The target was a methyl-accepting chemotaxis protein from Pseudomonas, possibly a single domain of it.

Target sequence: MRIGKVLEVIRGIAEQTNLLALNAAIEAARAGEAGRGFAVVADEVRSLAQRTAVSTAEINQIINSVQSSARDAVIAIQGGQTRSEEGVEQVNNASTTLRRITSAVEAIRDMNRQIATAAEEQTSVAEGITHNLVEIKAIASNNQDNVKRTQEASNNLSGLSIGLNDVISRLST

Starting minibinder sequence: LKKIKKKLKKKIKKHPKEIIEEAEKVIKKLEKLEKKGDPKKETKKLKKHIKALIEAFKLLIKLI

Co-folded model of the target and the binder:
């Protein structure tokens, strides 16, 4: 703001000085030989005024460029702050998710303990079934013996029946 | 980064300082012409404007 105002004052002075030097050069030309020294100085003043105007424009361009770069830097910093805040939130969300995963893993561990207990119970039941099968085998073996004994008794009865029929036949005449 | 900023400030201040030096030389030439007496009115006007220009550039350098 203040540098810009000073540059405008300098530009105004340079314009006025340029016009005054032009008028002085005209007056020197009208004086002929007597005005030669003044004409040289008037030309030097005009040259100085013109260089001042060019220099002022260049300084203004440099200042505007610096101001633009500073604004861009502020925007970049603000953008970085926003991304950092988003990153912190993402980390917090990830932390919450990891806690939920930890809780789920603990629940799975508890279920695995129950499965292990059920497997031990199944082993005990399987041992009981094996014992029952040994007993069933013994009953089957005994049943097989009973079938043999029944078959022998049936054969003996058959033999007695044949013998009885033979006795009955001899009495008949 | 600090070295670049310092170099930039020196570069920006170089042109105004050179113009002030040139303006001071022109003022000396105008003062010689004032001693001769002709043209006194135009010489005084030019000298006044160049002095104002020098003071404005000095202020500019201070603000940088």
């Amino acid at each position: 703001m203040r540098i810009g105002k000073v540059l405008e004052v300098i530009r105004g002075i340079a314009e006025q000085t340029n016009l005054l030097a032009l008028n002085a050069a005209i007056e020197a030309a009208r004086a002929g030989e007597a005005g030669r020294g003044f004409a040289v100085v008037a030309d030097e003043v005009r040259s100085l005024a013109q260089r001042t105007a060019v220099s002022t424009a260049e300084i203004n361009q440099i200042i505007n460029s610096v101001q633009s770069s500073a604004r861009d830097a502020v925007i970049a910093i603000q953008g970085g702050q926003t991304r950092s805040e988003e990153g912190v939130e993402q980390v917090n969300n990830a932390s919450t998710t990891l806690r939920r995963i930890t809780s789920a893993v603990e629940a799975i561990r508890d279920m695995n303990r129950q499965i292990a207990t059920a497997a031990e119970e199944q082993t005990s039941v399987a041992e009981g079934i094996t014992h029952n099968l040994v007993e069933i085998k013994a009953i089957a073996s005994n049943n097989q013996d009973n079938v043999k004994r029944t078959q022998e008794a049936s054969n003996n009865l058959s033999g007695l029946s044949i013998g009885l029929n033979d006795v009955i036949s001899r009495l008949s005449t | 980064l600090k070295k670049i900023k310092k170099k930039l400030k020196k570069k920006i201040k170089k042109h105004p300082k050179e113009i002030i030096e040139e303006a001071e030389k022109v003022i000396k030439k105008l003062e010689k012409l004032e001693k001769k007496g002709d043209p006194k009115k135009e010489t005084k006007k030019l000298k006044k404007h160049i002095k104002a220009l020098i003071e404005a550039f000095k202020l500019l350098i201070k603000l940088i």

All structures and binding outcomes reported here were computed, and none was measured.

The first mutant carried three binder edits: E to A at position 42, T to V at position 43 and H to K at position 49. In its parent, the starting design, these second-helix residues lay against target F38 (E42 and, marginally, T43) and L20 (H49). Predicted affinity fell sharply. The mutant could not be placed reliably on the target, and the loss could not be assigned to one edit.

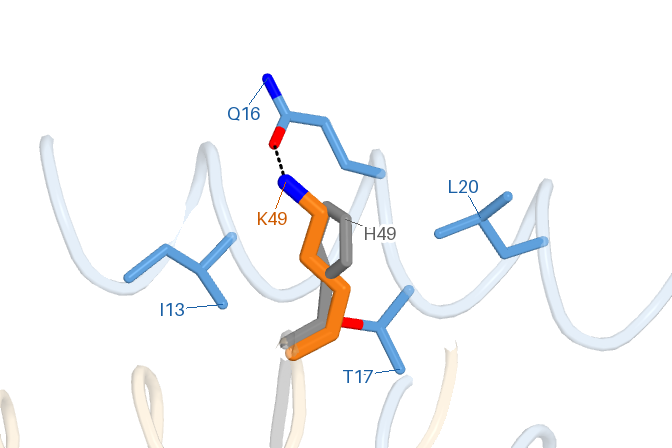
H to K at binder position 49 near target I13, Q16, T17 and L20, with the old side chain gray, the new one orange and target residues blue. Throughout, dashed lines are the polar contacts of just the one model drawn; a bond that most other predictions lack is treated as absent in the text.

The next mutant combined K to A at position 29, L to V at position 33 and I to G at position 50. K29 had touched target V41 and formed a salt bridge with E44, L33 had met target F38 and V41, and I50 had met target V45. The set was predicted to be strongly deleterious. No dependable complex emerged, perhaps because all three side chains shrank and glycine tends to destabilize helices.

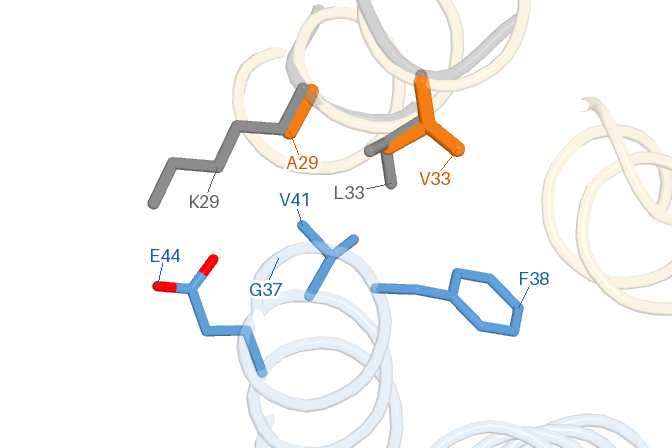
L to V at position 33 and K to A at position 29, overlaid on the parent's pose beside target G37, F38, V41 and E44.

I to Y at position 19 altered a first-helix residue that only grazed target L48, R51, T52 and S55. The mutant ranked worse than the parent. The tyrosine lay against target L48, R51 and S55 and hydrogen-bonded to the R51 backbone, so the contacts did not explain the decline.

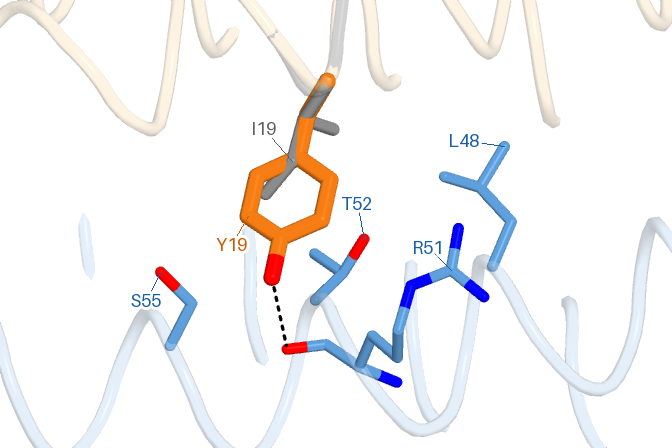
I to Y at position 19, with target L48, R51, T52 and S55.

H to L at position 49, L to Q at position 53 and L to I at position 63 were made together. H49 had contacted target L20, L53 target I13 and T52, and L63 target R2, I3 and V6. The predicted effect was negative. L49 added target Q16, Q53 kept its neighbors and hydrogen-bonded to target T52, and I63 lost target V6. A polar amide in nonpolar surroundings or the missing V6 contact may have been responsible.

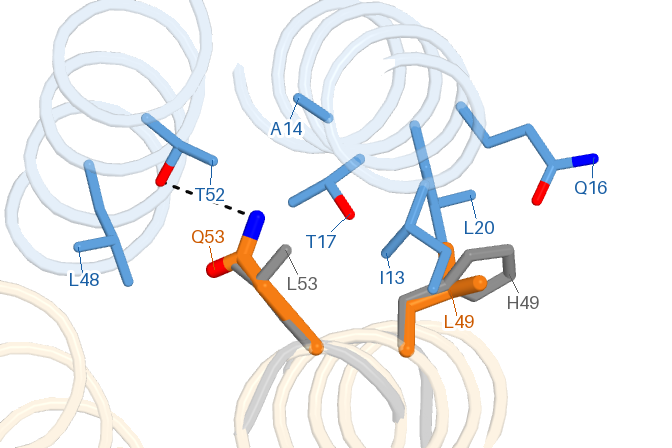
L to Q at position 53 and H to L at position 49, with target residues including I13, Q16, L20 and T52.

Another mutant carried K to N at position 45, L to A at position 46 and L to Q at position 60. K45 had touched target L20, while L46 sat among target L20, A21, F38 and V45, and L60 among target V6, L7 and I10. These edits were predicted to impair binding severely. The binding geometry was left uncertain, plausibly because two well-embedded leucines were removed at once.

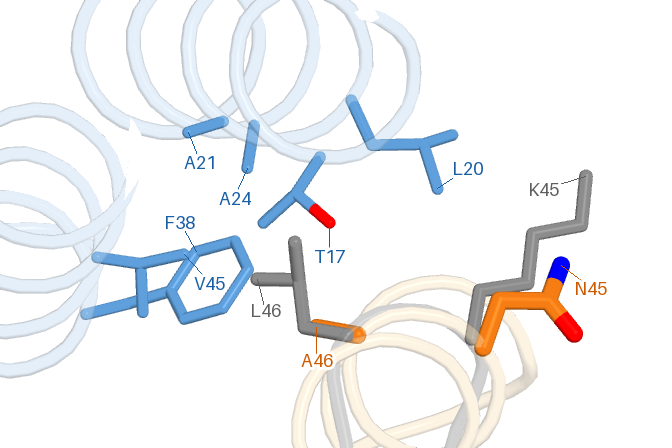
L to A at position 46 and K to N at position 45, overlaid on the parent's pose near target L20, A21, F38 and V45.

L to W at position 63 replaced the leucine beside target R2, I3 and V6. Predicted affinity fell. Tryptophan retained target R2 and V6 but lost I3. Isoleucine had also given up part of this patch, suggesting that leucine's shape fitted it better than either substitute.

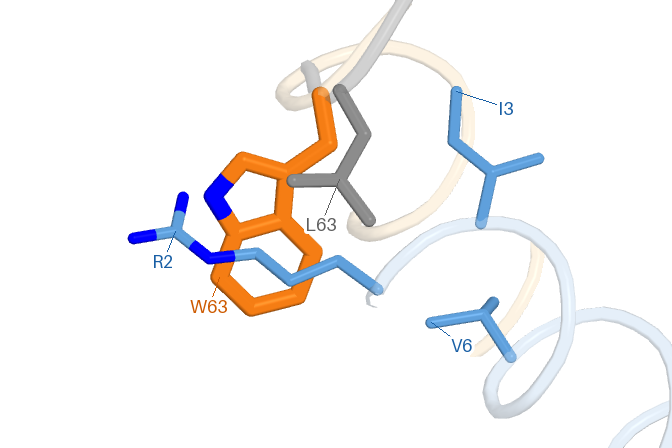
L to W at position 63, with target R2, I3 and V6.

K to M at position 29 changed the lysine that rested on target V41 and paired with E44. The edit was predicted to be deleterious. Methionine still touched both residues, and new contacts appeared elsewhere, but the salt bridge was gone. The positive charge therefore probably supplied something that packing could not.

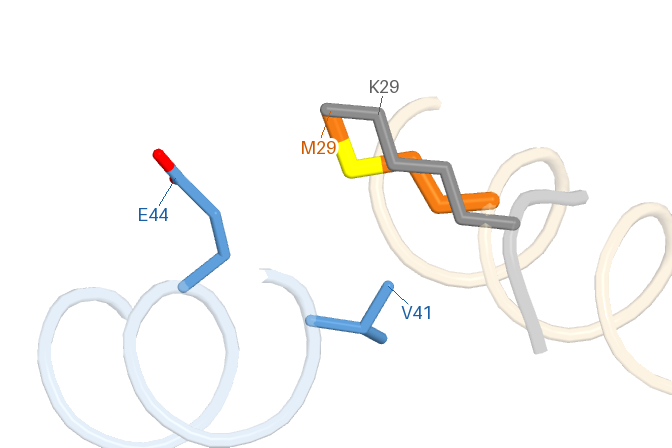
K to M at position 29, with target V41 and E44.

V to I at position 26 enlarged a first-helix residue that scarcely reached target V45 and L48. Predicted affinity rose, and this mutant replaced the starting design as the parent. I26 settled against target E44, V45 and L48. Its extra carbon probably filled a gap while preserving the branched, nonpolar character of valine.

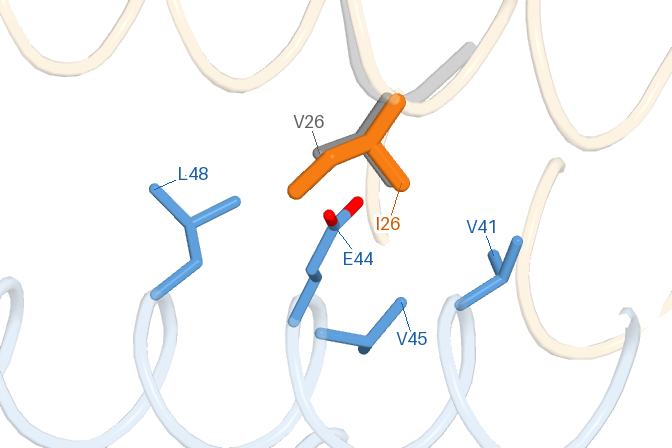
V to I at position 26, with target V41, E44, V45 and L48.

K to R at position 11 involved a first-helix residue with no persistent target contact. The edit was predicted to be neutral and was not kept. Arginine likewise made no lasting contact, as might be expected of a charge-preserving exchange outside the packed interface.

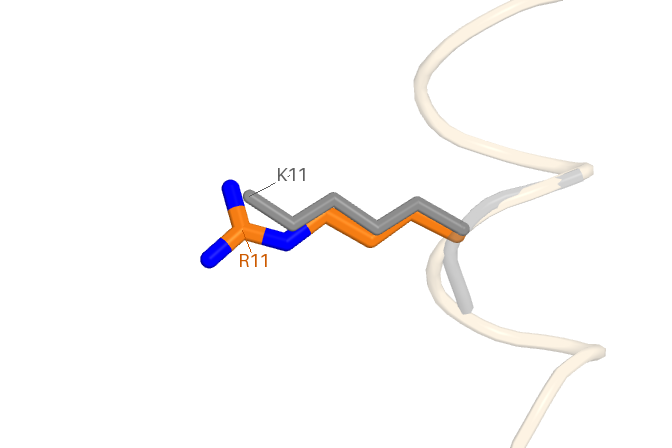
K to R at position 11, with no target residue close enough to be drawn.

L to V at position 46, I to V at position 50 and L to H at position 60 followed as a set. L46 had engaged target L20, A21, F38 and V45, I50 had shared V45, and L60 had covered target V6, L7 and I10. The mutant ranked far worse and was discarded. It yielded no trustworthy bound structure, like the earlier mutant edited at positions 46 and 60. One or both leucines may have been anchors, although neither was tested alone.

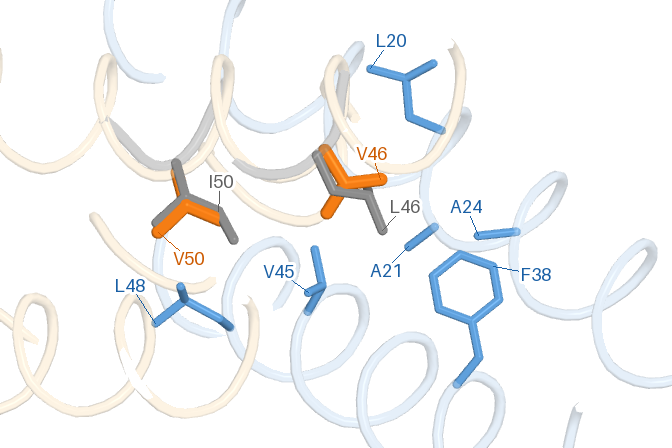
L to V at position 46 and I to V at position 50, overlaid on the parent's pose near target L20, A21, F38, V45 and L48.

The next edits were P to F at position 39, A to M at position 56 and F to L at position 57. P39, in the loop between the binder's helices, had touched target F38. A56 had touched target I10, and F57 both I10 and T52. The combination was predicted to improve binding and became the parent. F39 spread across target A28, A31, G35 and F38, M56 reached target V6, V9 and I10, and L57 kept only target I10. The small alanines and glycine probably left room for a ring, and methionine could cover more nonpolar surface than alanine, but the individual contributions were unresolved.

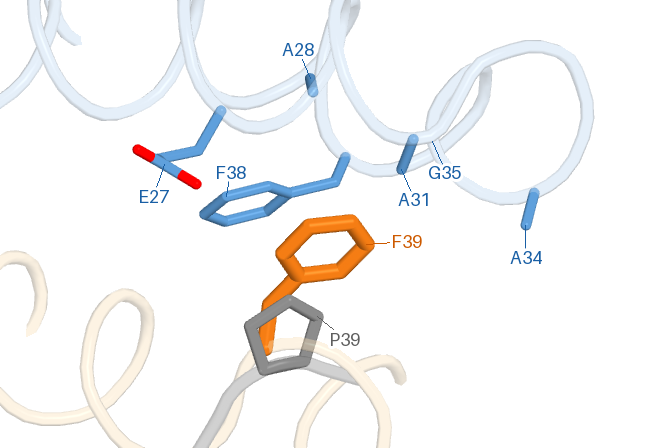
P to F at position 39, with target E27, A28, A31, A34, G35 and F38.

L to F at position 57 reversed one of those edits, at a leucine contacting target I10. Predicted affinity was essentially unchanged, and L57 stayed. Phenylalanine added target T52 and T56 without evident benefit, implying that the preceding gain had come from F39, M56 or both.

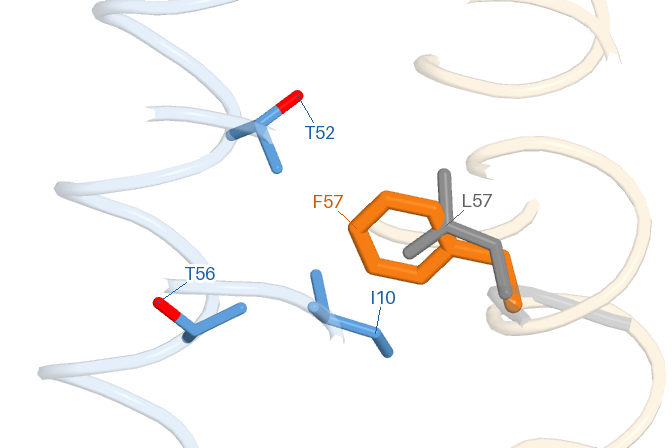
L to F at position 57, with target I10, T52 and T56.

I to L at position 50 shifted the branch point of a side chain facing target V45. The mutant ranked about level with the parent, which was retained. Leucine maintained that contact, so the site appeared to accept either isomer.

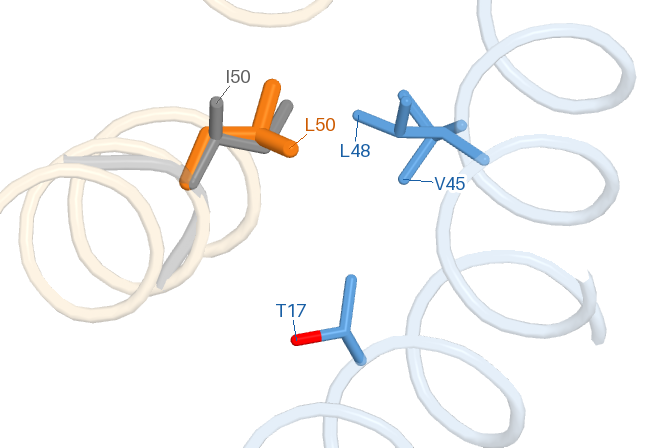
I to L at position 50, with target T17, V45 and L48.

A further mutant joined L to A at position 8, K to R at position 11 and L to F at position 33. L8 had brushed target V66, K11 had no regular partner, and L33 had lain against target G37, F38 and V41. The predicted effect was neutral, and the edits were not carried forward. A8 made no stable contact, R11 formed a salt bridge with target E58, and F33 lost target V41, while binder L46 lost target F38. Gains and losses may have cancelled.

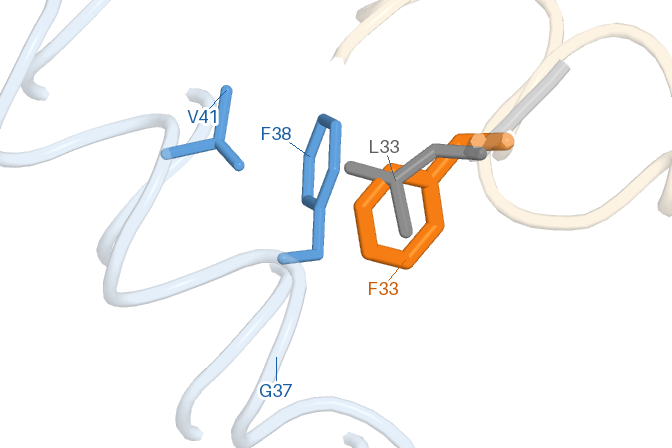
L to F at position 33, with target G37, F38 and V41.

L to A at position 8 and L to F at position 33 were then combined with L to I at position 53, where leucine had contacted target I13 and T52. Predicted affinity hardly moved, leaving the parent in place. Here F33 kept target G37, F38 and V41, although binder L46 again lost F38. I53 held target I13 and traded T52 for T17. Positions 33 and 53 seemed to tolerate these nonpolar substitutes.

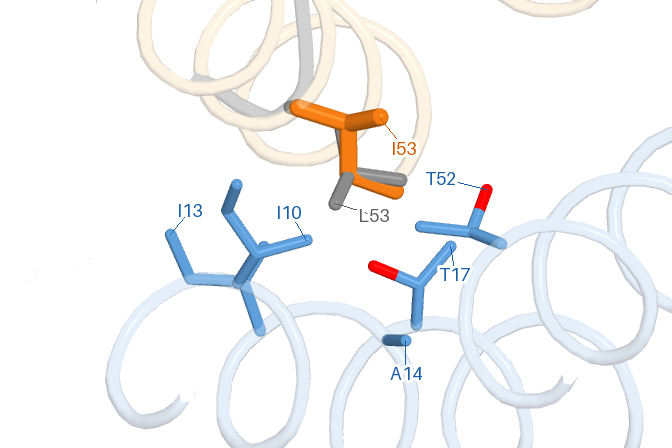
L to I at position 53, with target I10, I13, A14, T17 and T52.

L to S at position 30 put a small polar residue in place of a leucine touching target V41. The mutant ranked about the same as the parent and was not adopted. Serine only skimmed V41, and binder K29 and L33 also lost contact with it, suggesting that close packing on this target valine contributed little.

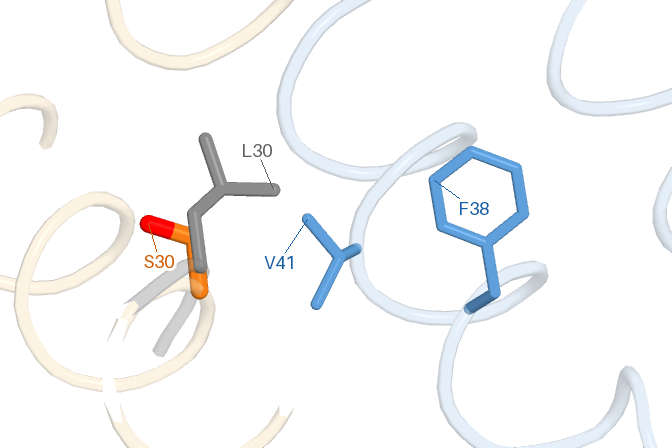
L to S at position 30, with target F38 and V41.

The best design overall ranked far better than the start. It carried V to I at position 26, P to F at position 39, A to M at position 56 and F to L at position 57, and its interface was modelled with confidence.

Final sequence: LKKIKKKLKKKIKKHPKEIIEEAEKIIKKLEKLEKKGDFKKETKKLKKHIKALIEMLKLLIKLI

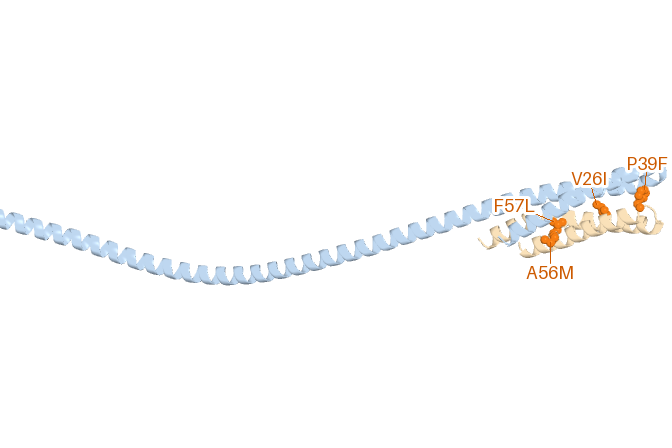
The final complex, with the target pale blue, the binder pale orange and the side chains that differ from the start as orange spheres.

Taken together, the predictions favored a long nonpolar binder face laid along the target's helices. On the binder's first helix, the clearest preferences were isoleucine at position 26, against target V45 and L48, and lysine at position 29, paired with target E44. Binder E22 also formed a salt bridge, with target R51, but was never varied. An aromatic residue at loop position 39, near target A28, A31 and F38, and methionine at position 56, over target V6, V9 and I10, were favored jointly. On the second helix, the predictions supported leucine at position 63 and, on the evidence of combined edits, leucines at positions 46 and 60 and leucine or isoleucine at positions 50 and 53. Binder positions 8, 11, 30, 33 and 57 tolerated the substitutes tried.

The predictions disfavored tyrosine at binder position 19, tryptophan at position 63 and loss of the charge at position 29. They also went against combinations that shrank positions 46 and 50, made position 53 or 60 polar, or altered E42, T43 and H49 together. Extra contacts or hydrogen bonds alone did not ensure higher predicted affinity.